User: What surface does this nanobody cover on its target, a HicA family toxin from a type II toxin-antitoxin system of Bacteroidota?

Target: MSPLDGKETLKNLCGKGFKEAPNKSKDHKWIEFWHDGKLTRCRTKFSHNNQEINDYLIREMSRQINLNKKEFVAFAKCTLSQPQYVAILKEKSLV

Starting nanobody: QVQLQESGGGLVQAGGSLRLSCAASGNTSSIYIMGWYRQAPGKEREFVAAIVRSGITAYADSVKGRFTISRDNAKNTVYLQMNSLKPEDTAVYYCASTADEYWGQGTQVTVSS

This is the structural model for those sequences.
């Protein structure tokens, strides 16, 4: 699985309902999904330098936002939309 | 592998309706989100509607209230009912399983004023 660009992935997720959480850690920056004005439990972390997202990180980040690896890659590349992400979360009773 | 085949496109006057169909064949047990995207000339491909296997639906804001997606699980077919069509709905419509990266060949929808 090809690595994802870290900066572009962060930008794309934040354009689809994720917001950076207040940074209380120097190791990582966290982003959290908001739906209908309500904070969800779906969150993941990026390195502060927006390092490339390799296959290991794809596995960890996808699990954290409740997607499989293919869905995460599609979401990061904007071929899976925010409405589709919400539908997946509703299927799993997470929103 | 999965093959997706769209049908039902055509020419229609503004205010009219069309119903698109997408028949899935092959190893369809792995598909749980199917949907529709569209691409107008000179524009990027955009999301239109999707349906999860359970029947939960999602729509782009531009089509809410006018388009309805539905699924016949027995036929492995997804439908897009497009009502109150506008010239800006003119595009090639693609059926897709985006998470699995399967795409149909597209069907042209042309809405004349």
């Amino acid at each position: 699985m090809s690595p994802l660009d870290g900066k572009e992935t962060l930008k794309n997720l934040c354009g689809k309902g994720f917001k950076e959480a207040p940074n209380k850690s120097k190791d990582h920056k966290w982003i959290e999904f908001w739906h209908d004005g309500k904070l969800t439990r779906c969150r993941t972390k990026f390195s502060h330098n927006n390092q490339e997202i390799n296959d290991y990180l794809i596995r960890e980040m996808s699990r954290q936002i409740n997607l499989n690896k293919k869905e995460f890659v599609a979401f990061a590349k904007c071929t899976l939309s925010q409405p589709q992400y919400v539908a997946i979360l509703k299927e799993k009773s997470l929103v | 592998q999965v093959q997706l085949q769209e049908s039902g496109g055509g020419l229609v006057q503004a205010g009219g309706s069309l119903r698109l169909s997408c028949a899935a064949s092959g190893n369809t047990s792995s598909i749980y989100i199917m949907g529709w995207y569209r691409q107008a000339p000179g524009k990027e491909r955009e999301f239109v509607a999707a349906i999860v296997r359970s029947g939960i639906t999602a729509y782009a804001d531009s089509v809410k209230g006018r388009f309805t997606i539905s699924r016949d699980n027995a036929k492995n077919t997804v439908y897009l009912q497009m009502n109150s069509l506008k010239p800006e709905d003119t595009a090639v419509y693609y059926c897709a399983s985006t998470a699995d990266e399967y795409w149909g060949q597209g069907t042209q929808v042309t809405v004349s004023s």

Model: It covers a mostly helical patch, with a loop between the helical stretches. All structures and binding outcomes here come from computationally assessing modelled interfaces, and none is measured. Numbering runs sequentially along each chain, without an antibody scheme.

In the binder's framework, Tyr37 hydrogen bonds to target Gln84 and the Thr79 backbone, while Phe47 lies against target Ser81, Pro83 and Gln84. In CDR2, Ala50, Val52, Ile56 and Ala58 follow the target helix from Pro83 to Glu91. In CDR1, Ile33 meets target Ile88, and Tyr32 hydrogen bonds to target Glu71, which Ala99 of CDR3 also touches.

User: The first round changes binder Ile33 to Thr and Ala99 to Trp. What happens?

Model: Predicted affinity falls sharply, and no reliable pose emerges. Threonine puts a shorter, polar group by target Ile88, and tryptophan may crowd target Glu71. Either could be responsible.

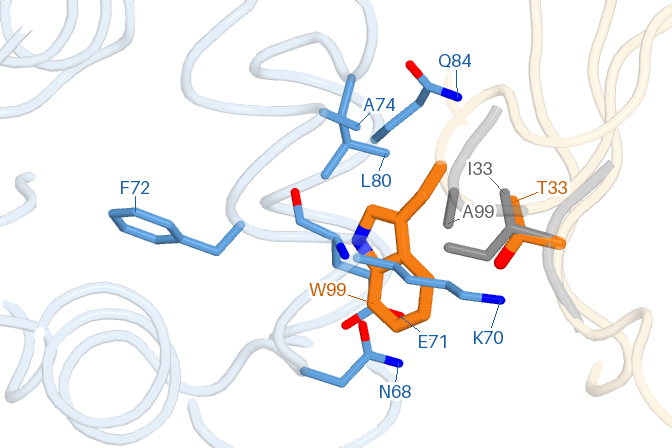
Ile33 to Thr and Ala99 to Trp overlaid on the earlier pose, with old side chains gray, new ones orange and target residues, including Lys70, Glu71 and Gln84, blue. Throughout, dashed lines are the polar contacts of just the one model drawn; the description keeps to bonds found in a majority of the models.

User: What about Ile56 to Asp with Thr98 to Ala?

Model: This is a much poorer predicted binder than the start, with no dependable placement. Ile56 rests on target Ala87, Lys90 and Glu91, so aspartate may sacrifice packing and repel the glutamate. Binder Thr98 only grazes the target, but its share cannot be separated.

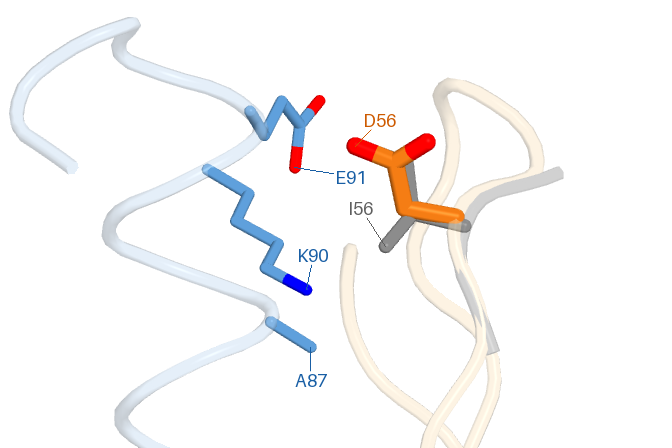
Ile56 to Asp beside target Ala87, Lys90 and Glu91.

User: And Ile33 to Val alone?

Model: Predicted affinity decreases greatly. Valine stays hydrophobic but is one carbon smaller, which suggests that reach toward target Ile88 matters. Its own contacts are uncertain.

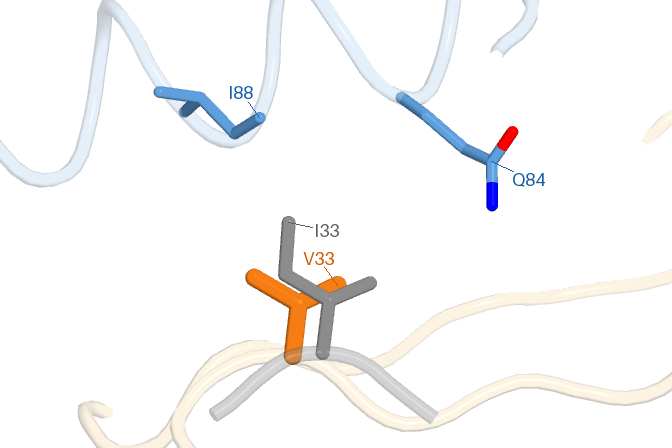
Ile33 to Val near target Gln84 and Ile88.

User: How does Thr98 to Leu fare?

Model: It is less likely to bind, by the model. Threonine lightly brushes target Ala74, Thr79, Leu80 and Gln84. The longer leucine may fit that space poorly, though there is no trustworthy pose to confirm it.

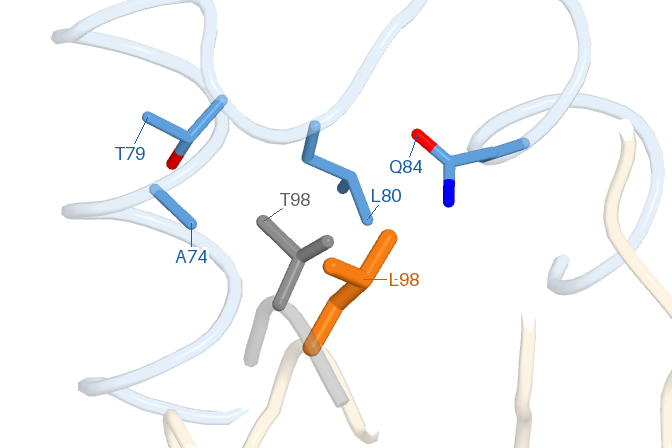
Thr98 to Leu among target Ala74, Thr79, Leu80 and Gln84.

User: What comes of Ile56 to Ala with Ala99 to Pro?

Model: The predicted effect is strongly negative, and the binding geometry is unresolved. Alanine removes most of the side chain lying along the target helix, while proline could distort CDR3 beside target Glu71.

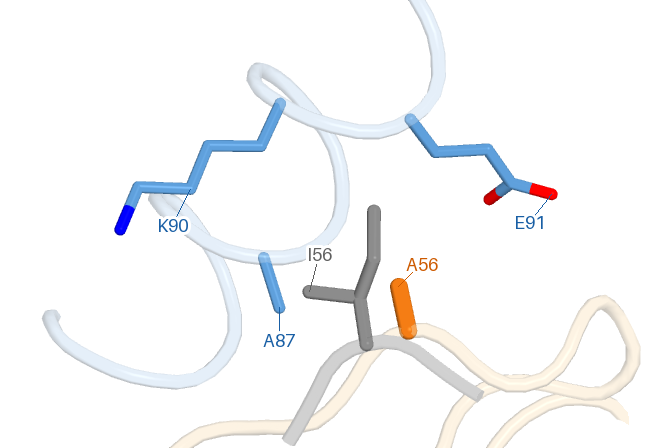
Ile56 to Ala facing target Ala87, Lys90 and Glu91.

User: Next is Val52 to His.

Model: Predicted affinity falls steeply. Valine sits against target Ala87 and Glu91, where a flat, more polar ring probably fits less well than an aliphatic group. The model cannot place this variant with confidence.

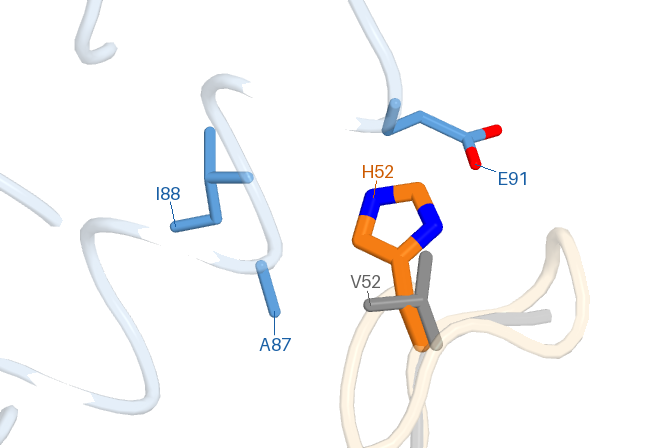
Val52 to His overlaid on the earlier pose, by target Ala87, Ile88 and Glu91.

User: Suppose a round combines Tyr32 to His, Val52 to Lys and Thr98 to Asn.

Model: That gives a far poorer predicted binder, without a credible pose. It replaces the tyrosine bonded to target Glu71, brings charge beside target Ala87 and alters a light CDR3 contact, so no single cause stands out.

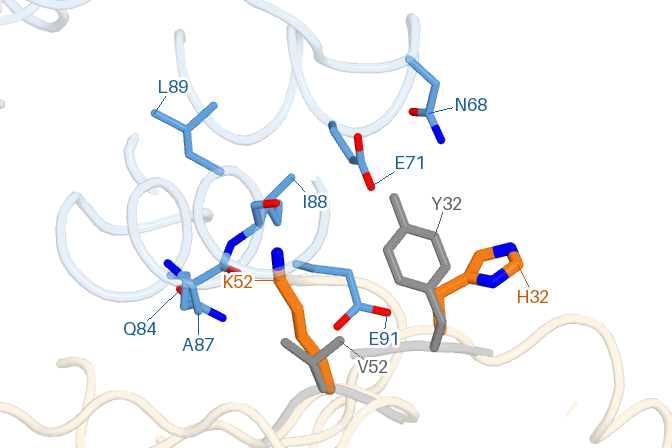
Tyr32 to His and Val52 to Lys overlaid on the earlier pose, near target Glu71, Ala87 and Glu91.

User: What does Ile33 to Ser do?

Model: Predicted affinity decreases by a wide margin. The new contacts are unclear, but small, polar serine presumably cannot replace the hydrophobic contact with target Ile88. As with valine, shrinking this side chain appears costly.

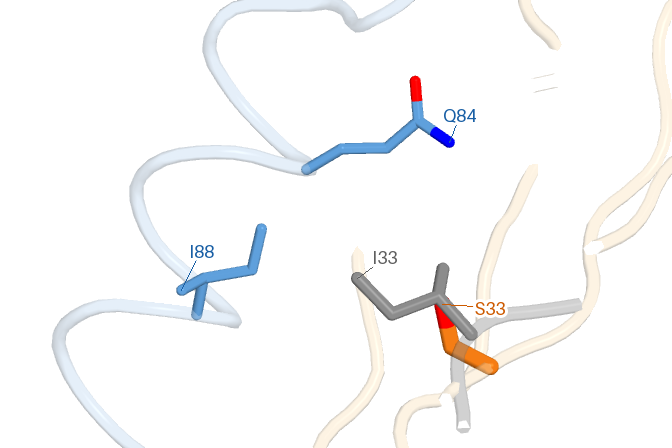
Ile33 to Ser overlaid on the earlier pose, with target Gln84 and Ile88.

User: And Val52 to Arg together with Ile56 to Asn?

Model: The variant is much less likely to bind, by the model, and has no settled pose. Both original side chains lie against target Ala87 and Glu91. Arginine could in principle pair with the glutamate, but the lost hydrophobic packing may matter more.

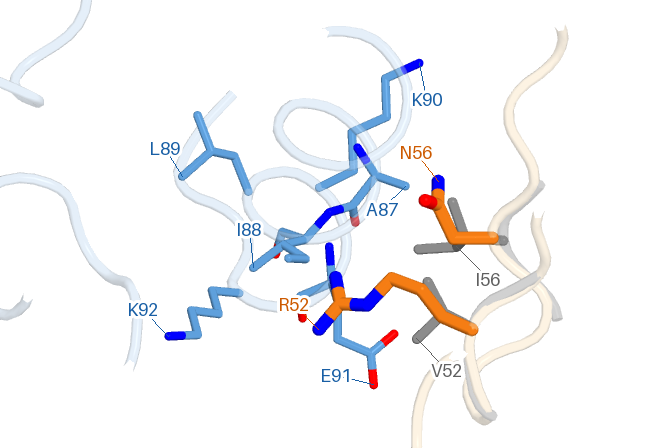
Val52 to Arg and Ile56 to Asn overlaid on the earlier pose, along target Ala87, Lys90 and Glu91.

User: How about Tyr32 to Arg and Ala58 to Leu?

Model: Predicted affinity is about unchanged, so the start remains the best design so far. Where tyrosine hydrogen bonds to target Glu71, arginine forms salt bridges with Glu71 and Glu91 and touches Ile88, but nears the positive Lys92. Leu58 extends alanine's contact with target Pro83 to Gln84 and Ala87, and the binder's Ser54 backbone bonds to target Glu91.

However, binder Tyr37 loses its bond to target Thr79, and binder Phe47 leaves target Ser81 and Pro83. The gains and losses plausibly cancel.

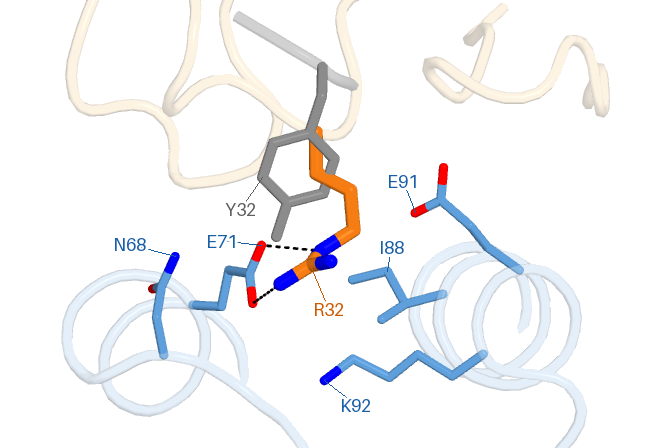
Tyr32 to Arg among target Glu71, Ile88, Glu91 and Lys92.

User: What follows from Tyr59 to Phe with Ala99 to Glu?

Model: The predicted effect is large and negative, leaving the pose in doubt. Glutamate at 99 would face target Glu71, so repulsion is a reasonable suspect. Tyr59 only skims target Pro83, though its hydroxyl could still matter.

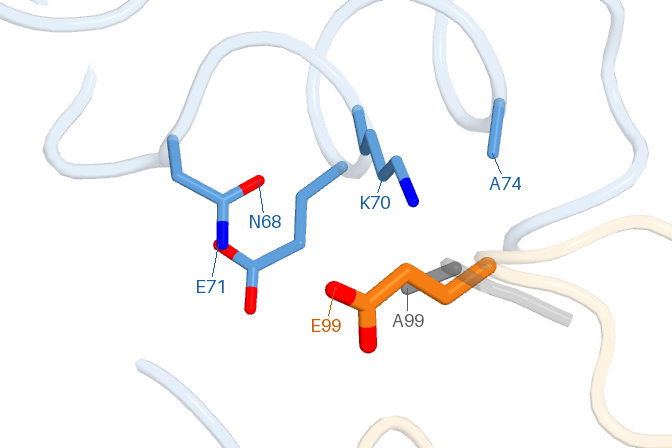
Ala99 to Glu near target Lys70, Glu71 and Ala74.

User: And Ile56 to Asn by itself?

Model: Predicted affinity falls heavily, with no convincing pose. This isolates position 56 and suggests that a similarly sized amide cannot replace hydrocarbon against target Ala87 and the carbon stems of Lys90 and Glu91.

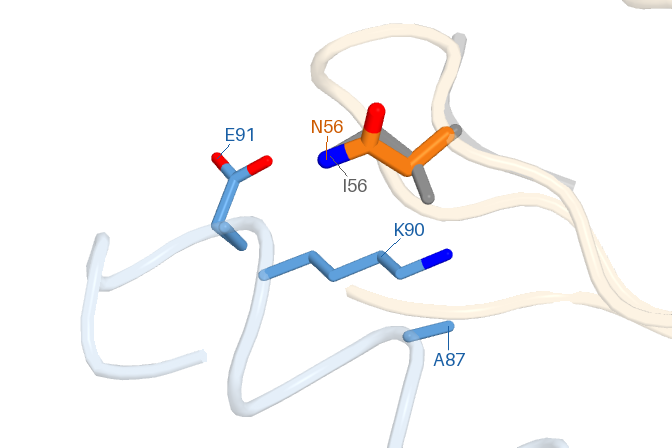
Ile56 to Asn beside target Ala87, Lys90 and Glu91.

User: What about Tyr59 to Val plus Ala99 to Leu?

Model: It is a much poorer predicted binder, and its contacts cannot be assigned. Leucine may be too long for alanine's place against target Glu71, or losing the ring at 59 may unsettle the binder near target Pro83.

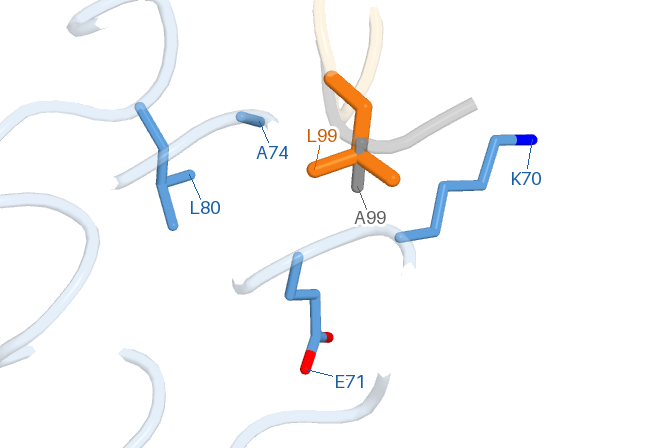
Ala99 to Leu with target Lys70, Glu71, Ala74 and Leu80.

User: This round has Ser54 to Asp, Ile56 to Val and Asp100 to Thr.

Model: Predicted affinity decreases markedly, and no pose is secure. Ser54 is just within reach of target Glu91, which could repel an aspartate. Valine trims the helix contact at 56, and threonine removes a negative charge near target Lys70. Any of these may contribute.

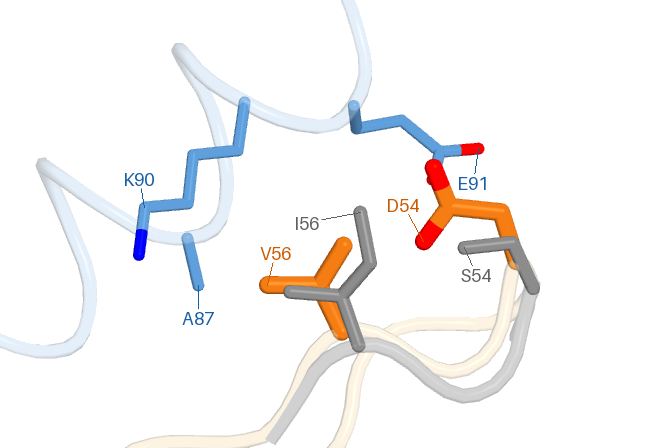
Ser54 to Asp and Ile56 to Val overlaid on the earlier pose, by target Ala87, Lys90 and Glu91.

User: What happens with Tyr32 to Lys and Ala99 to Val?

Model: Predicted affinity rises sharply, making this the best design so far, and both mutations carry forward. Val99 keeps alanine's contact with target Glu71 and also reaches Lys70. Lys32 gives up tyrosine's hydrogen bond and only grazes target Asn68 and Glu71.

Elsewhere, binder Thr98 gains a hydrogen bond to the target's Thr79 backbone, and the binder's Ser54 backbone gains one to target Glu91, although Val52 leaves target Ala87. Compact extra bulk at 99 may improve the seating, but neither mutation is tested alone.

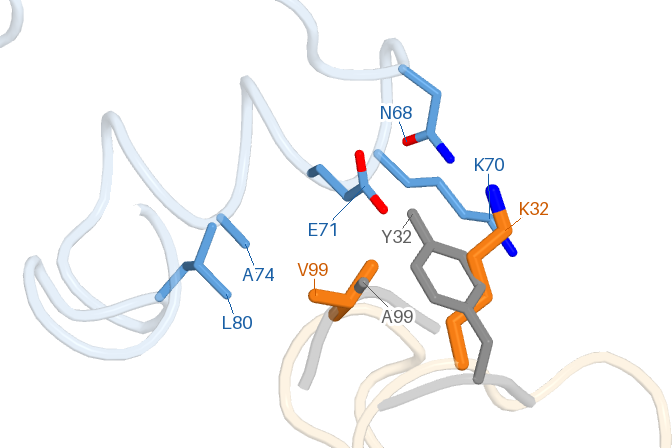
Tyr32 to Lys and Ala99 to Val near target Asn68, Lys70 and Glu71.

User: From there, what do Thr98 to Ile and Val99 to Thr do?

Model: The predicted effect is negative, so neither is kept. Ile98 still touches target Thr79 but lacks the hydroxyl that bonds to its backbone. Thr99 holds target Glu71 but loses Lys70. A new salt bridge from binder Lys32 to target Glu71 apparently does not compensate.

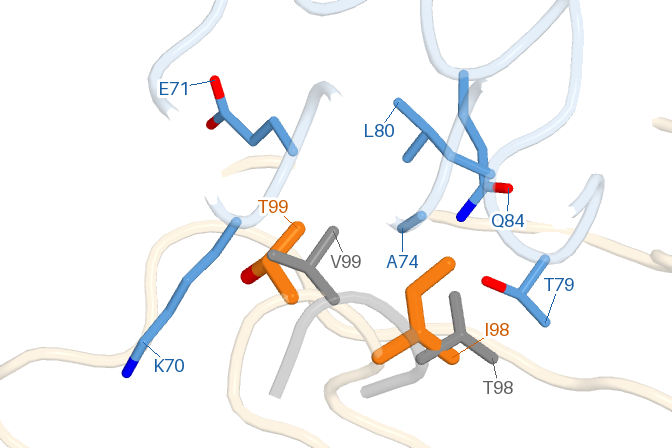
Thr98 to Ile and Val99 to Thr beside target Lys70, Glu71, Thr79 and Leu80.

User: And Thr98 to Val alone?

Model: Predicted affinity increases, and this becomes the best design so far. Valine also forfeits the hydrogen bond, but it nestles against target Leu80 as well as Thr79. Binder Lys32 gains a salt bridge with target Glu71, while binder Asp100 loses one with target Lys70. A nonpolar group of threonine's size and shape seems to suit this loop.

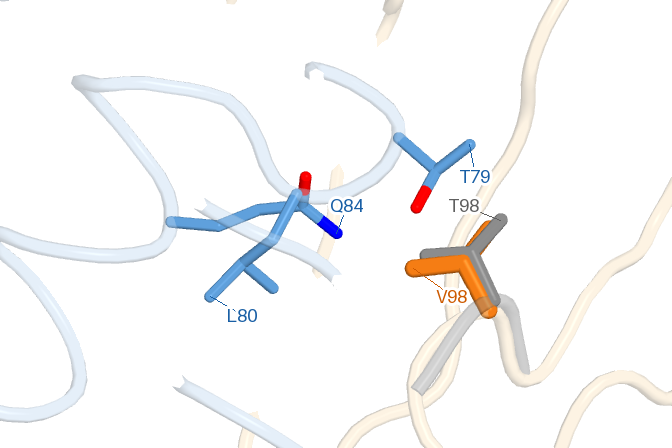
Thr98 to Val with target Thr79, Leu80 and Gln84.

User: How do Lys32 to Asn and Val52 to His compare?

Model: That design is far less likely to bind, by the model, and is dropped. Asn32 loses the salt bridge to target Glu71 and finds no lasting partner. His52 touches target Glu91 as valine does, but binder Ser54 loses its hydrogen bonds and packing with that glutamate. The ring may disturb CDR2, consistent with its earlier result alone.

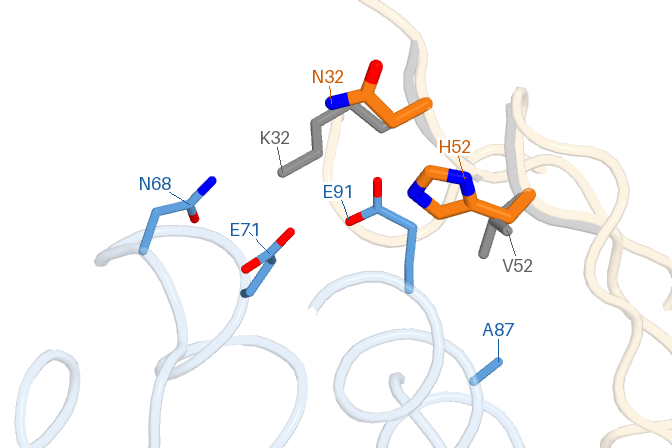
Lys32 to Asn and Val52 to His near target Asn68, Glu71, Ala87 and Glu91.

User: What about Ile33 to Met, Val52 to Leu and Asp100 to Asn?

Model: This is a better predicted binder, and all three are kept. Ile33 by now rests on target Gln84, whereas methionine reaches Leu80 and Ile88 too. Leu52 adds target Ala87 to valine's contact with Glu91. Asn100 gives up a faint contact with target Lys70, and the binder's Ser54 backbone loses its bond to target Glu91. Fuller hydrophobic packing is a plausible explanation, though the individual effects are unknown.

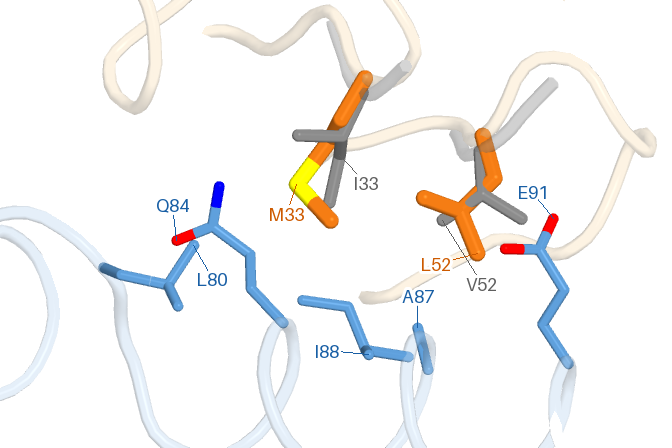
Ile33 to Met and Val52 to Leu against target Leu80, Gln84, Ala87, Ile88 and Glu91.

User: Which design is best overall?

Model: That last one, a far better predicted binder than the start, with a confidently modelled interface. It carries Tyr32 to Lys, Ile33 to Met, Val52 to Leu, Thr98 to Val, Ala99 to Val and Asp100 to Asn.

Final nanobody: QVQLQESGGGLVQAGGSLRLSCAASGNTSSIKMMGWYRQAPGKEREFVAAILRSGITAYADSVKGRFTISRDNAKNTVYLQMNSLKPEDTAVYYCASVVNEYWGQGTQVTVSS

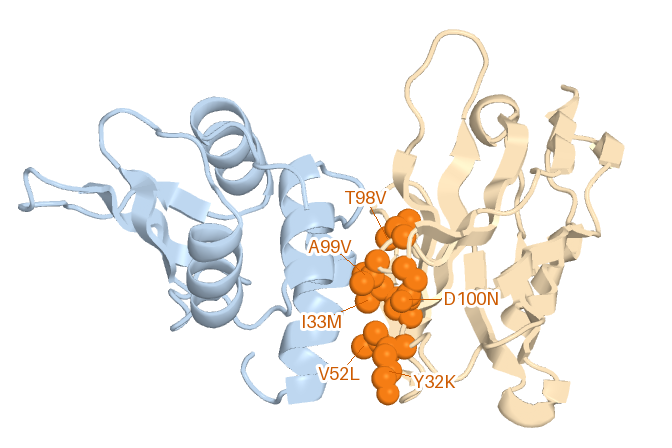
The whole final complex, with the target pale blue, the binder pale orange and side chains that differ from the start as orange spheres.

User: So what does this target want from a binder?

Model: The predictions favor closely sized hydrophobic side chains, even beside charged target residues. Binder Met33 spans target Leu80, Gln84 and Ile88, while binder Leu52 and Ile56 cover the helix around target Ala87 and Glu91. In CDR3, they favor compact valines, at 98 against target Thr79 and Leu80 and at 99 against target Lys70 and Glu71. Of the retained mutations, only Val98 is supported in isolation.

The favored design also keeps Phe47, Ala50 and Ala58 around target Pro83 and Gln84, with hydrogen bonds from Tyr37 to target Thr79 and Gln84 and from Ser54 to target Glu91. A positive side chain at binder position 32 is compatible with target Glu71, though their salt bridge comes and goes.

The predictions disfavor a smaller side chain at 33, histidine at 52, asparagine at 56 and leucine at 98. Less certainly, because the evidence comes from combined mutations, they argue against positive charge at 52, acids at 54 or 56, shortening 56, and large, acidic or proline residues at 99.